# Side-chain preferences of a minibinder against a Gp138 N-terminal domain

A methionine in a surface loop of the target lay at the centre of the site, met by several binder side chains at once. The target was a phage protein Gp138 N-terminal domain-containing protein from Peptoniphilaceae, and the binder had 81 residues. All structures and binding outcomes described here were computed, and none was measured experimentally.

Target sequence: MREQANRHANNFFEDFKKNIAGETNVCKMAKVVKFYPETMKVDVMPLPSEDNSMIINVPVATVRSKDFLIYYPLEADDIVILIFADNDTDNILLGEDSIETERGHDISDCICIGGITLLNDSLEVEEKDALVMQNISNTASITIKKDGDIKIKAKNFKVEAERIDLN

Starting binder: DEIRIIEIRNFPDSSDVDQLITVEIGGNAVAFYVSDGKLKPAYMPESLSPKEAKKLQKRAVKEFKKNGIFSDLEFDFDFDD

Modelled complex:
């Protein structure tokens, strides 16, 4: 009887731990459904889709500061990462220093971090040992090499400036 | 219950999701998506708990069936506790 009661208590704790873990969102892989550049928001389907539901209006984390932004669009079917906040993000995303609800690790309080190259993707990088900004097809790139050279490759190259100084 | 479709969004570029449907019921908004001829629940960034949202989604589906709304779709919901 005492051993049987201990076994039931241990099963309860293991089931309780599994339920907490299953309801505590930390990180999910997801597929982009639609990206909204005007608001930097994304609609996503967490993966695997059979075990998840679509999440709407997820903020996209970019390289951004007060006055600067590195922008590139996400596209449908891109693979992204969702990070789920410890607390309710509603007021914080409005710029307010407060928490409205008691939500924690909630499915609705996630931030999207941009695109992942899949393991089966073939990726053509212009120069493996350099800093490169390029399109995926590698038809346009800006490369900063270790030796100090800068290379620009493009189909068309347009410059709009008040002044250009060449030596 | 009175039910009103607020918005229908189409996703022609997505391989997985065809539409998002936003519905007002009981003074609150809840959302569904359409995939492979099936209507499924979606999550919105709102103050409703997942339990409260699911309750309203269940009520909305009951009204859809009662009024023949989206009758060409399979309603793919798990309404267990």
């Amino acid at each position: 009887m005492r051993e049987q009661a201990n076994r039931h208590a241990n099963n309860f704790f293991e089931d309780f731990k599994k339920n907490i873990a299953g309801e505590t969102n930390v990180c999910k892989m997801a597929k982009v459904v639609k990206f909204y550049p005007e608001t930097m928001k994304v609609d996503v389907m967490p993966l695997p889709s059979e075990d998840n539901s679509m999440i709407i209006n997820v903020p996209v984390a970019t390289v951004r500061s007060k006055d600067f932004l590195i922008y590139y669009p996400l596209e449908a079917d891109d693979i992204v990462i969702l990070i789920f906040a410890d607390n309710d993000t509603d007021n914080i995303l409005l710029g307010e220093d407060s928490i409205e609800t008691e939500r924690g690790h909630d499915i609705s309080d996630c931030i999207c971090i941009g695109g992942i190259t899949l393991l089966n993707d073939s990726l053509e990088v212009e120069e493996k040992d350099a800093l490169v900004m390029q399109n995926i097809s590698n038809t346009a790139s800006i490369t900063i090499k270790k030796d100090g050279d800068i290379k620009i490759k493009a189909k068309n190259f347009k410059v709009e400036a008040e002044r250009i100084d060449l030596n | 219950d009175e039910i009103r479709i607020i918005e229908i969004r189409n996703f022609p570029d997505s391989s997985d999701v065809d539409q998002l449907i936003t519905v007002e019921i009981g003074g609150n908004a809840v959302a569904f998506y359409v995939s492979d001829g099936k209507l499924k629940p979606a999550y919105m960034p709102e103050s409703l708990s997942p339990k409260e949202a699911k309750k309203l989604q269940k009520r909305a589906v009951k009204e859809f069936k009662k009024n023949g709304i989206f009758s060409d779709l399979e309603f793919d919901f798990d309404f267990d506790d």

That methionine, target Met54, was contacted by binder Phe11, Val17, Leu20 and Tyr33, while the backbone of binder Tyr43 hydrogen-bonded to it and to target Ile56. Each round mutated the baseline, meaning the best design so far, and was judged against it. All mutations refer to the binder.

## 1. Met44→Glu/Glu46→Asn

In one binder loop, Met44 rested against target Ile56 and Glu46 grazed target Asp90. Replacing both was predicted to be helpful, and the pair entered the baseline. Glu44 kept the Ile56 contact and hydrogen-bonded to target Asn57. Asn46 bonded to target Thr89 and Asp90 and, backbone to backbone, to Ser108. Removing a negative charge near Asp90 may have contributed, although neither mutation was tested alone.

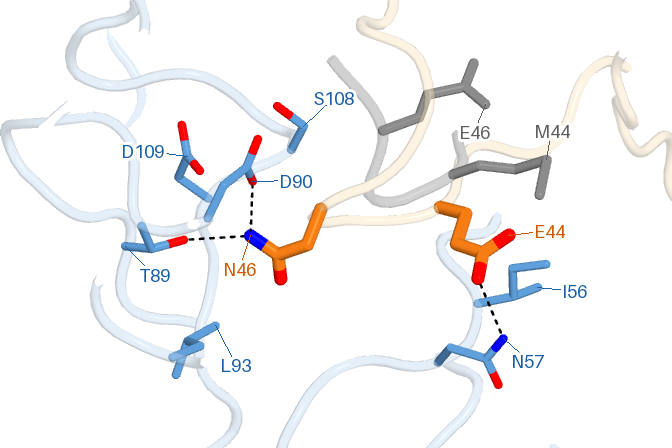
Met44→Glu/Glu46→Asn beside target Ile56, Asn57, Thr89, Asp90 and Ser108, with old side chains gray, new ones orange and target residues blue. Each close-up shows one of several predicted models, with close polar atoms joined by dashes; only those that persist from model to model count as bonds in the text.

## 2. Tyr43→Phe/Pro50→Ser

Tyr43 lay against target Ser53, and Pro50, in the binder's helix, against target Asp106, Ile107 and Ser108. The mutations were predicted to be harmless but brought no gain, so the baseline stood. Phe43 preserved the packing and backbone bonds, whereas Ser50 made only glancing contact. Neither the hydroxyl nor the proline's packing appeared essential.

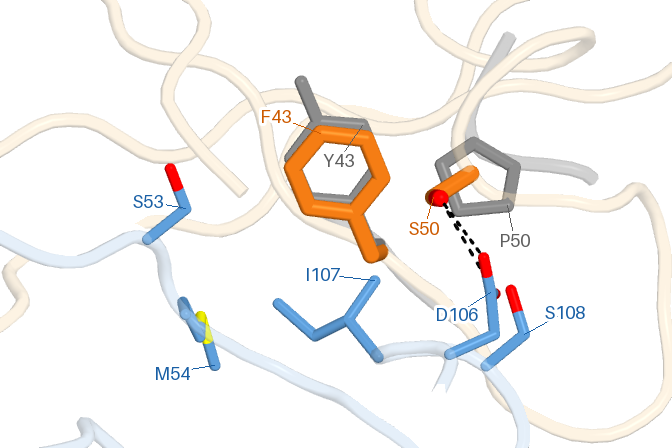
Tyr43→Phe/Pro50→Ser with target Ser53, Met54 and Asp106 to Ser108.

## 3. Ala42→Phe/Tyr43→Pro

Ala42 touched target Met54, and neighbouring Tyr43 supplied the backbone bonds to target Met54 and Ile56. This combination was predicted to be very harmful and was discarded. No reliable binding arrangement emerged. Proline lacks an amide hydrogen and could have broken the backbone pairing, while phenylalanine may have been too large for position 42.

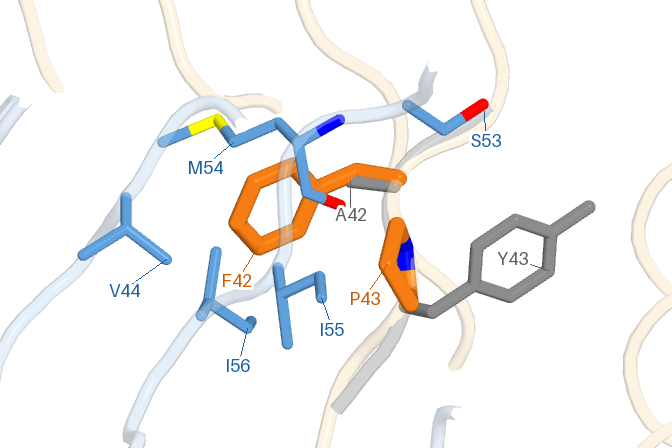
Ala42→Phe/Tyr43→Pro laid onto the baseline's pose, near target Ser53 to Ile56.

## 4. Phe11→Leu/Asp13→Glu

In the loop after the binder's first strand, Phe11 covered target Val33, Lys34 and Met54, while Asp13 skimmed target Ala76 and Asp77. The prediction was a harmful effect, leaving the baseline in place. Leu11 no longer reached Met54, and binder Arg9 lost its salt bridge to target Asp43. Since Glu13 remained peripheral, losing the ring was the likelier cause.

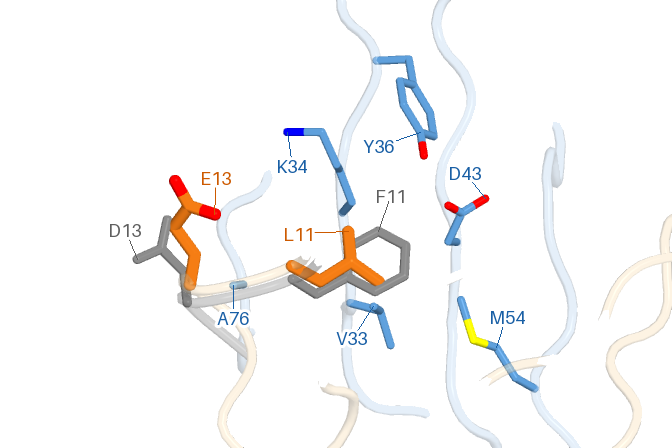
Phe11→Leu/Asp13→Glu with target Val33, Lys34, Asp43, Met54 and Ala76.

## 5. Ala42→Gly

This mutation removed the methyl group that touched target Met54. It was predicted to be harmful and was not kept. Gly42 scarcely met the methionine, and binder Asn46 lost its backbone bond to target Ser108, suggesting that glycine both reduced packing and loosened the loop.

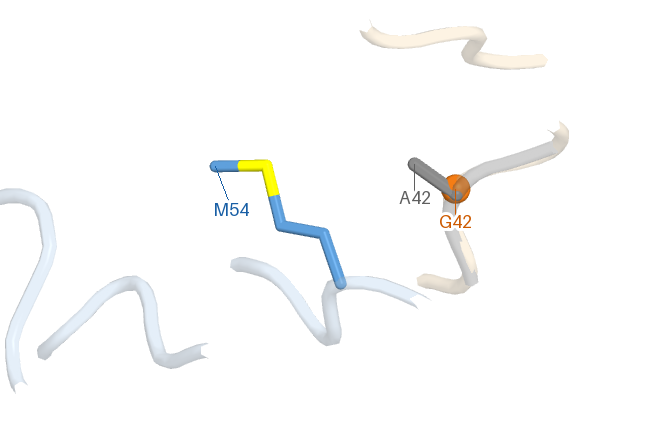
Ala42→Gly next to target Met54.

## 6. Pro45→Asn

Pro45, in the same loop, sat against target Ile55, Val58 and Ser108. Asparagine here was predicted to be very helpful, giving a new baseline. Asn45 formed a backbone bond with target Ile56, retained the Val58 and Ser108 contacts, and hydrogen-bonded to the backbone of target Asp109 and Cys110. Binder Asn46 also gained a bond to Asp109. The benefit probably came from supplying backbone and side-chain hydrogen-bond donors, both of which proline lacks.

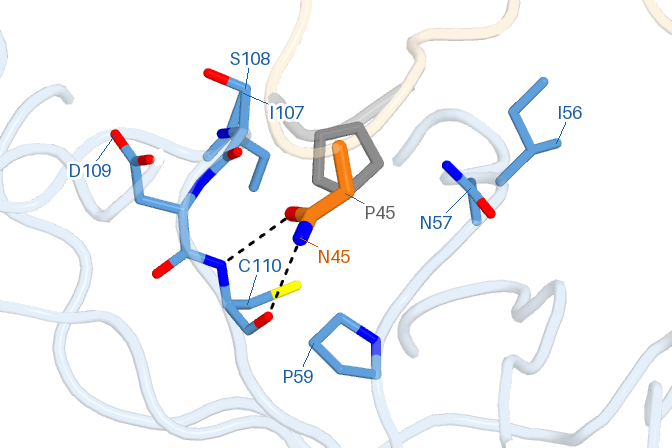
Pro45→Asn among target Ile56, Asn57, Ser108, Asp109 and Cys110.

## 7. Tyr33→Phe/Tyr43→Phe/Asn45→Pro

Tyr33, on the binder's third strand, contacted target Met45, Ser53 and Met54. Tyr43 lay on target Ser53, and Asn45 bonded to target Ile56, Asp109 and Cys110. Together the mutations were predicted to be very harmful, and none was retained. Both phenylalanines kept the tyrosines' contacts, but Pro45 made none of the asparagine's hydrogen bonds. In light of round 6, proline was the main suspect.

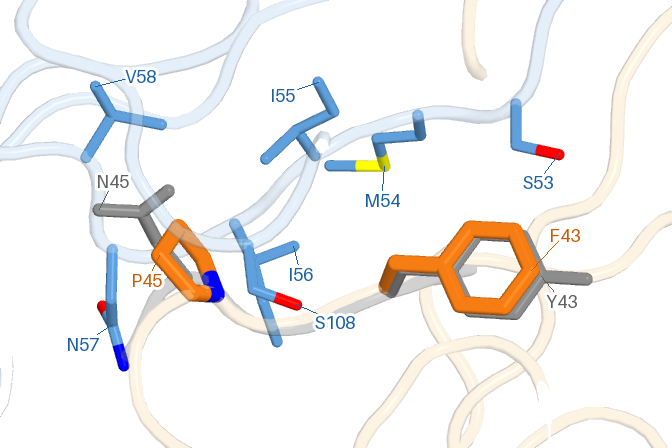
Asn45→Pro and Tyr43→Phe along target Ser53 to Val58 and Ser108.

## 8. Asp16→Glu/Asn45→Asp

Asp16, a loop residue, formed a salt bridge with target Lys31, while Asn45 bonded to the target backbone. This pair was predicted to be harmful and was dropped. Glu16 kept the bridge and added contacts with target Met45 and Ser49. Asp45, however, lost the hydrogen bonds and placed a negative charge near target Asp90 and Asp109. Repulsion plausibly disturbed the loop, since binder Asn46 also lost its bonds to target Thr89, Asp90 and Ser108.

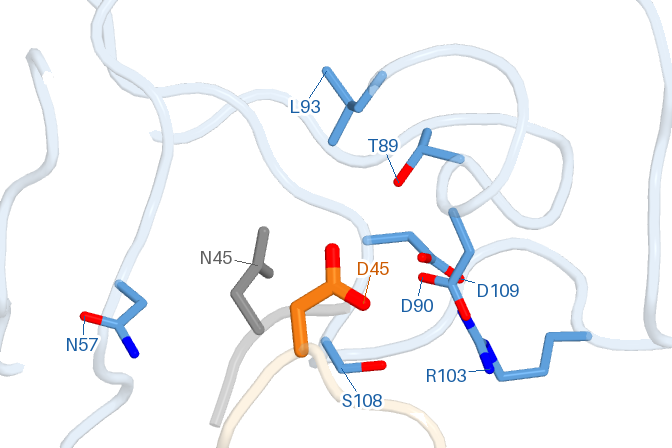
Asn45→Asp near target Thr89, Asp90, Ser108 and Asp109.

## 9. Lys40→Tyr/Tyr43→Glu/Pro50→Glu

Lys40, on the binder's fourth strand, had no stable target partner. Tyr43 lay on target Ser53, and Pro50 on target Ile107. Predicted to be very harmful, the set was rejected. The complex could not be modelled with confidence, so the cause remained uncertain. Losing the ring at 43 or adding acid near target Asp106 were both possibilities.

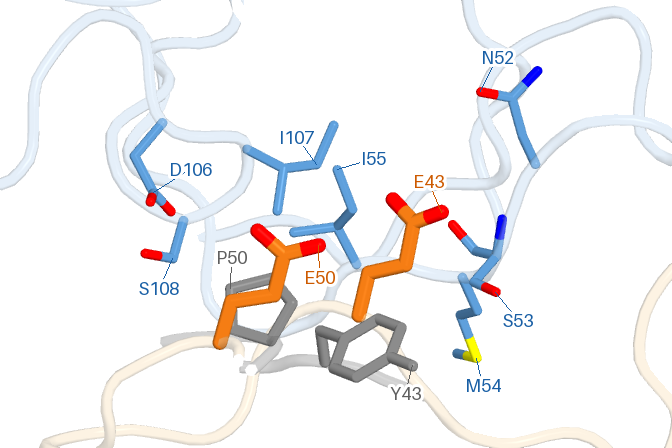
Tyr43→Glu and Pro50→Glu laid onto the baseline's pose, near target Ser53, Met54, Asp106 and Ile107.

## 10. Phe11→Leu/Asp16→Glu/Ala42→Arg

Phe11 spanned target Val33, Lys34 and Met54, Asp16 paired with target Lys31, and Ala42 now only brushed Met54. The baseline survived, as these mutations were predicted to be very harmful. No dependable pose was obtained. Leu11 and Glu16 had each appeared in milder setbacks, so a long, charged arginine beside Met54 may have compounded the damage.

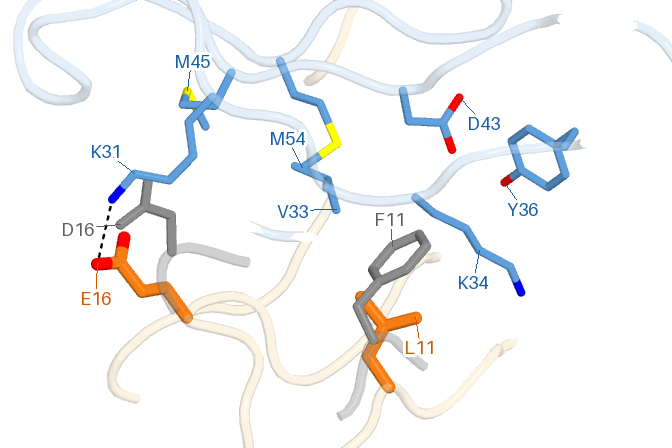
Phe11→Leu and Asp16→Glu with target Lys31, Val33, Lys34, Met45 and Met54.

## 11. Phe11→Tyr/Asp16→Leu/Ala31→His

Phe11 and Asp16 held the contacts just described, and Ala31, on the third strand, made no lasting contact with the target. The combination was predicted to be helpful, and all three were carried forward. Tyr11 kept the ring's packing and added a hydrogen bond to target Asp43. Leu16 traded the salt bridge for packing against target Lys31 and Met45, and His31 reached target Ile56. Any of these additions could have contributed.

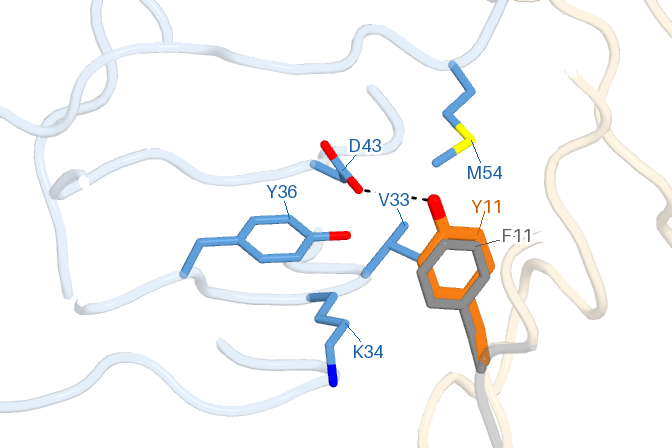
Phe11→Tyr with target Val33, Lys34, Asp43 and Met54.

## 12. Leu16→Met

Leu16 lay against target Lys31 and Met45. Methionine was predicted to be harmless, with no advantage, so leucine stayed. Met16 touched the same residues, although binder Ser15 lost a hydrogen bond to Lys31. Either nonpolar side chain seemed adequate for this patch.

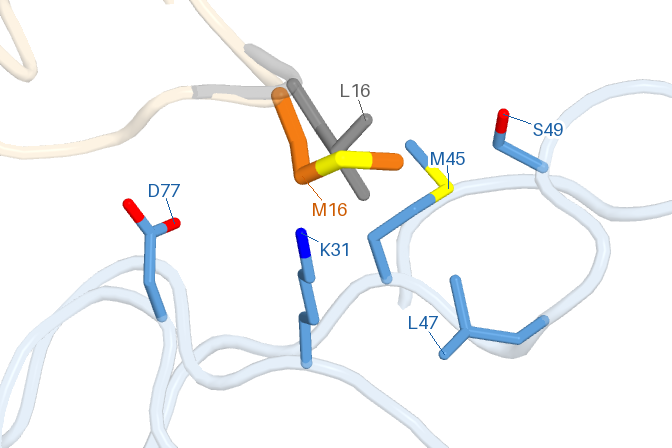
Leu16→Met beside target Lys31 and Met45.

## 13. Glu44→Gln/Asn45→Pro

Glu44 contacted target Ile56 and bonded to Asn57, next to the backbone bonds made by Asn45. The change was predicted to be harmful and was set aside. Gln44 reproduced the glutamate's contacts, whereas Pro45 again offered only packing, pointing once more to the lost hydrogen bonds.

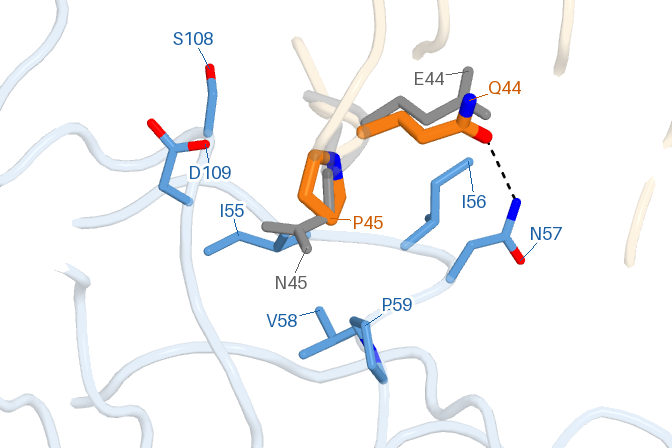
Glu44→Gln/Asn45→Pro with target Ile55 to Val58, Ser108 and Asp109.

## 14. Leu16→Asp/Pro41→Lys/Glu44→Tyr

Leu16 touched target Lys31 and Met45, the backbone of Pro41 on the fourth strand bonded to target Ser53, and Glu44 met target Ile56 and Asn57. A very harmful effect was predicted, and the baseline was unchanged. Asp16 regained the salt bridge but lost Met45 and lay near the like-charged target Asp77. Lys41 and Tyr44 kept their predecessors' interactions. Because earlier baselines had carried Asp16, the contacts did not readily explain so large a decline.

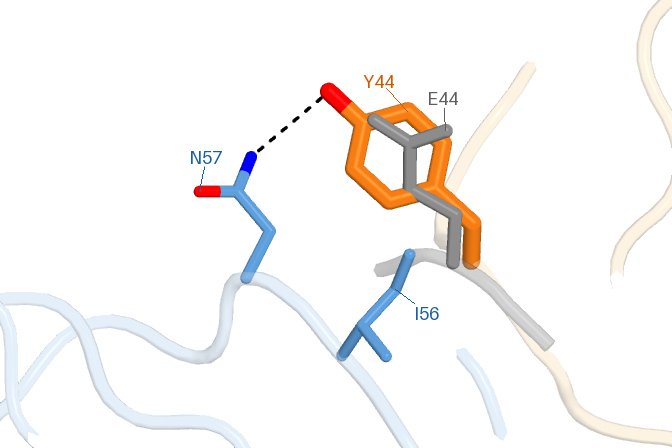
Glu44→Tyr against target Ile56 and Asn57.

## 15. Tyr11→Trp/Glu44→Ile/Asn46→Gly

Each original side chain made hydrogen bonds: Tyr11 to target Asp43, Glu44 to target Asn57, and Asn46 to target Thr89, Asp90 and Asp109. Replacing them was predicted to be very harmful, and the variant was abandoned. All those bonds disappeared, Trp11 missed target Met54, and binder Arg9 and Asn45 lost their links to Asp43 and Asp109, respectively. The losses probably accumulated.

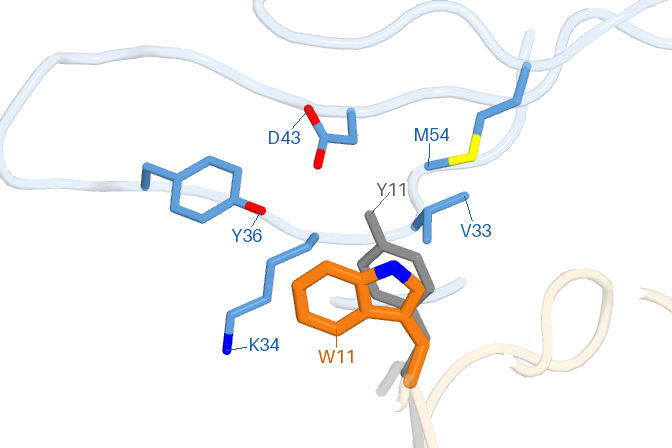
Tyr11→Trp with target Val33, Lys34, Asp43 and Met54.

## What the predictions favored

The best design came from round 11 and carried Phe11→Tyr/Asp16→Leu/Ala31→His/Met44→Glu/Pro45→Asn/Glu46→Asn. Its interface was modelled confidently, and it was predicted to bind far better than the starting design.

Final binder: DEIRIIEIRNYPDSSLVDQLITVEIGGNAVHFYVSDGKLKPAYENNSLSPKEAKKLQKRAVKEFKKNGIFSDLEFDFDFDD

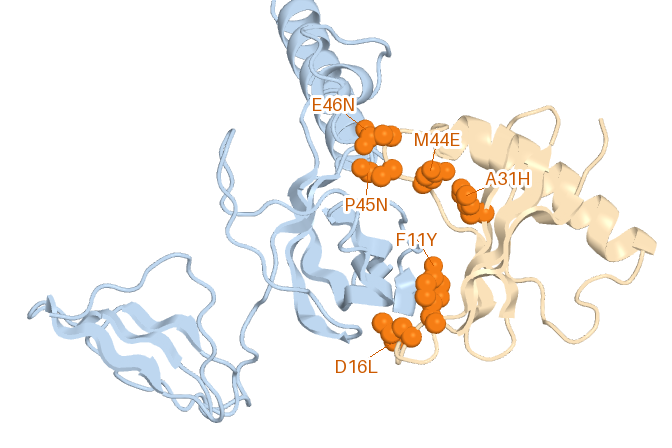
The final complex, with the target pale blue, the binder pale orange and side chains that differ from the start as orange spheres.

The predictions favored a binder loop that paired with the target backbone at Met54 and Ile56, then hydrogen-bonded to the region around target Asp90 and Asp109. Asparagine at binder position 45 had the clearest support, accompanied by asparagine at 46, a hydrogen-bonding residue such as glutamate at 44, an aromatic ring at 43 and alanine at 42.

Around target Met54 they favored close packing, with tyrosine at binder position 11 also reaching target Asp43, and leucine or methionine at 16 covering target Met45. Binder Arg9, Ser15, Val17 and Leu20 supported the interface but were never varied.

The clearest choices to avoid were proline at 45 and glycine at 42. Evidence from combined mutations also argued against acid at 45, bulky residues at 42, proline or glutamate at 43, glycine at 46, and leucine or tryptophan at 11.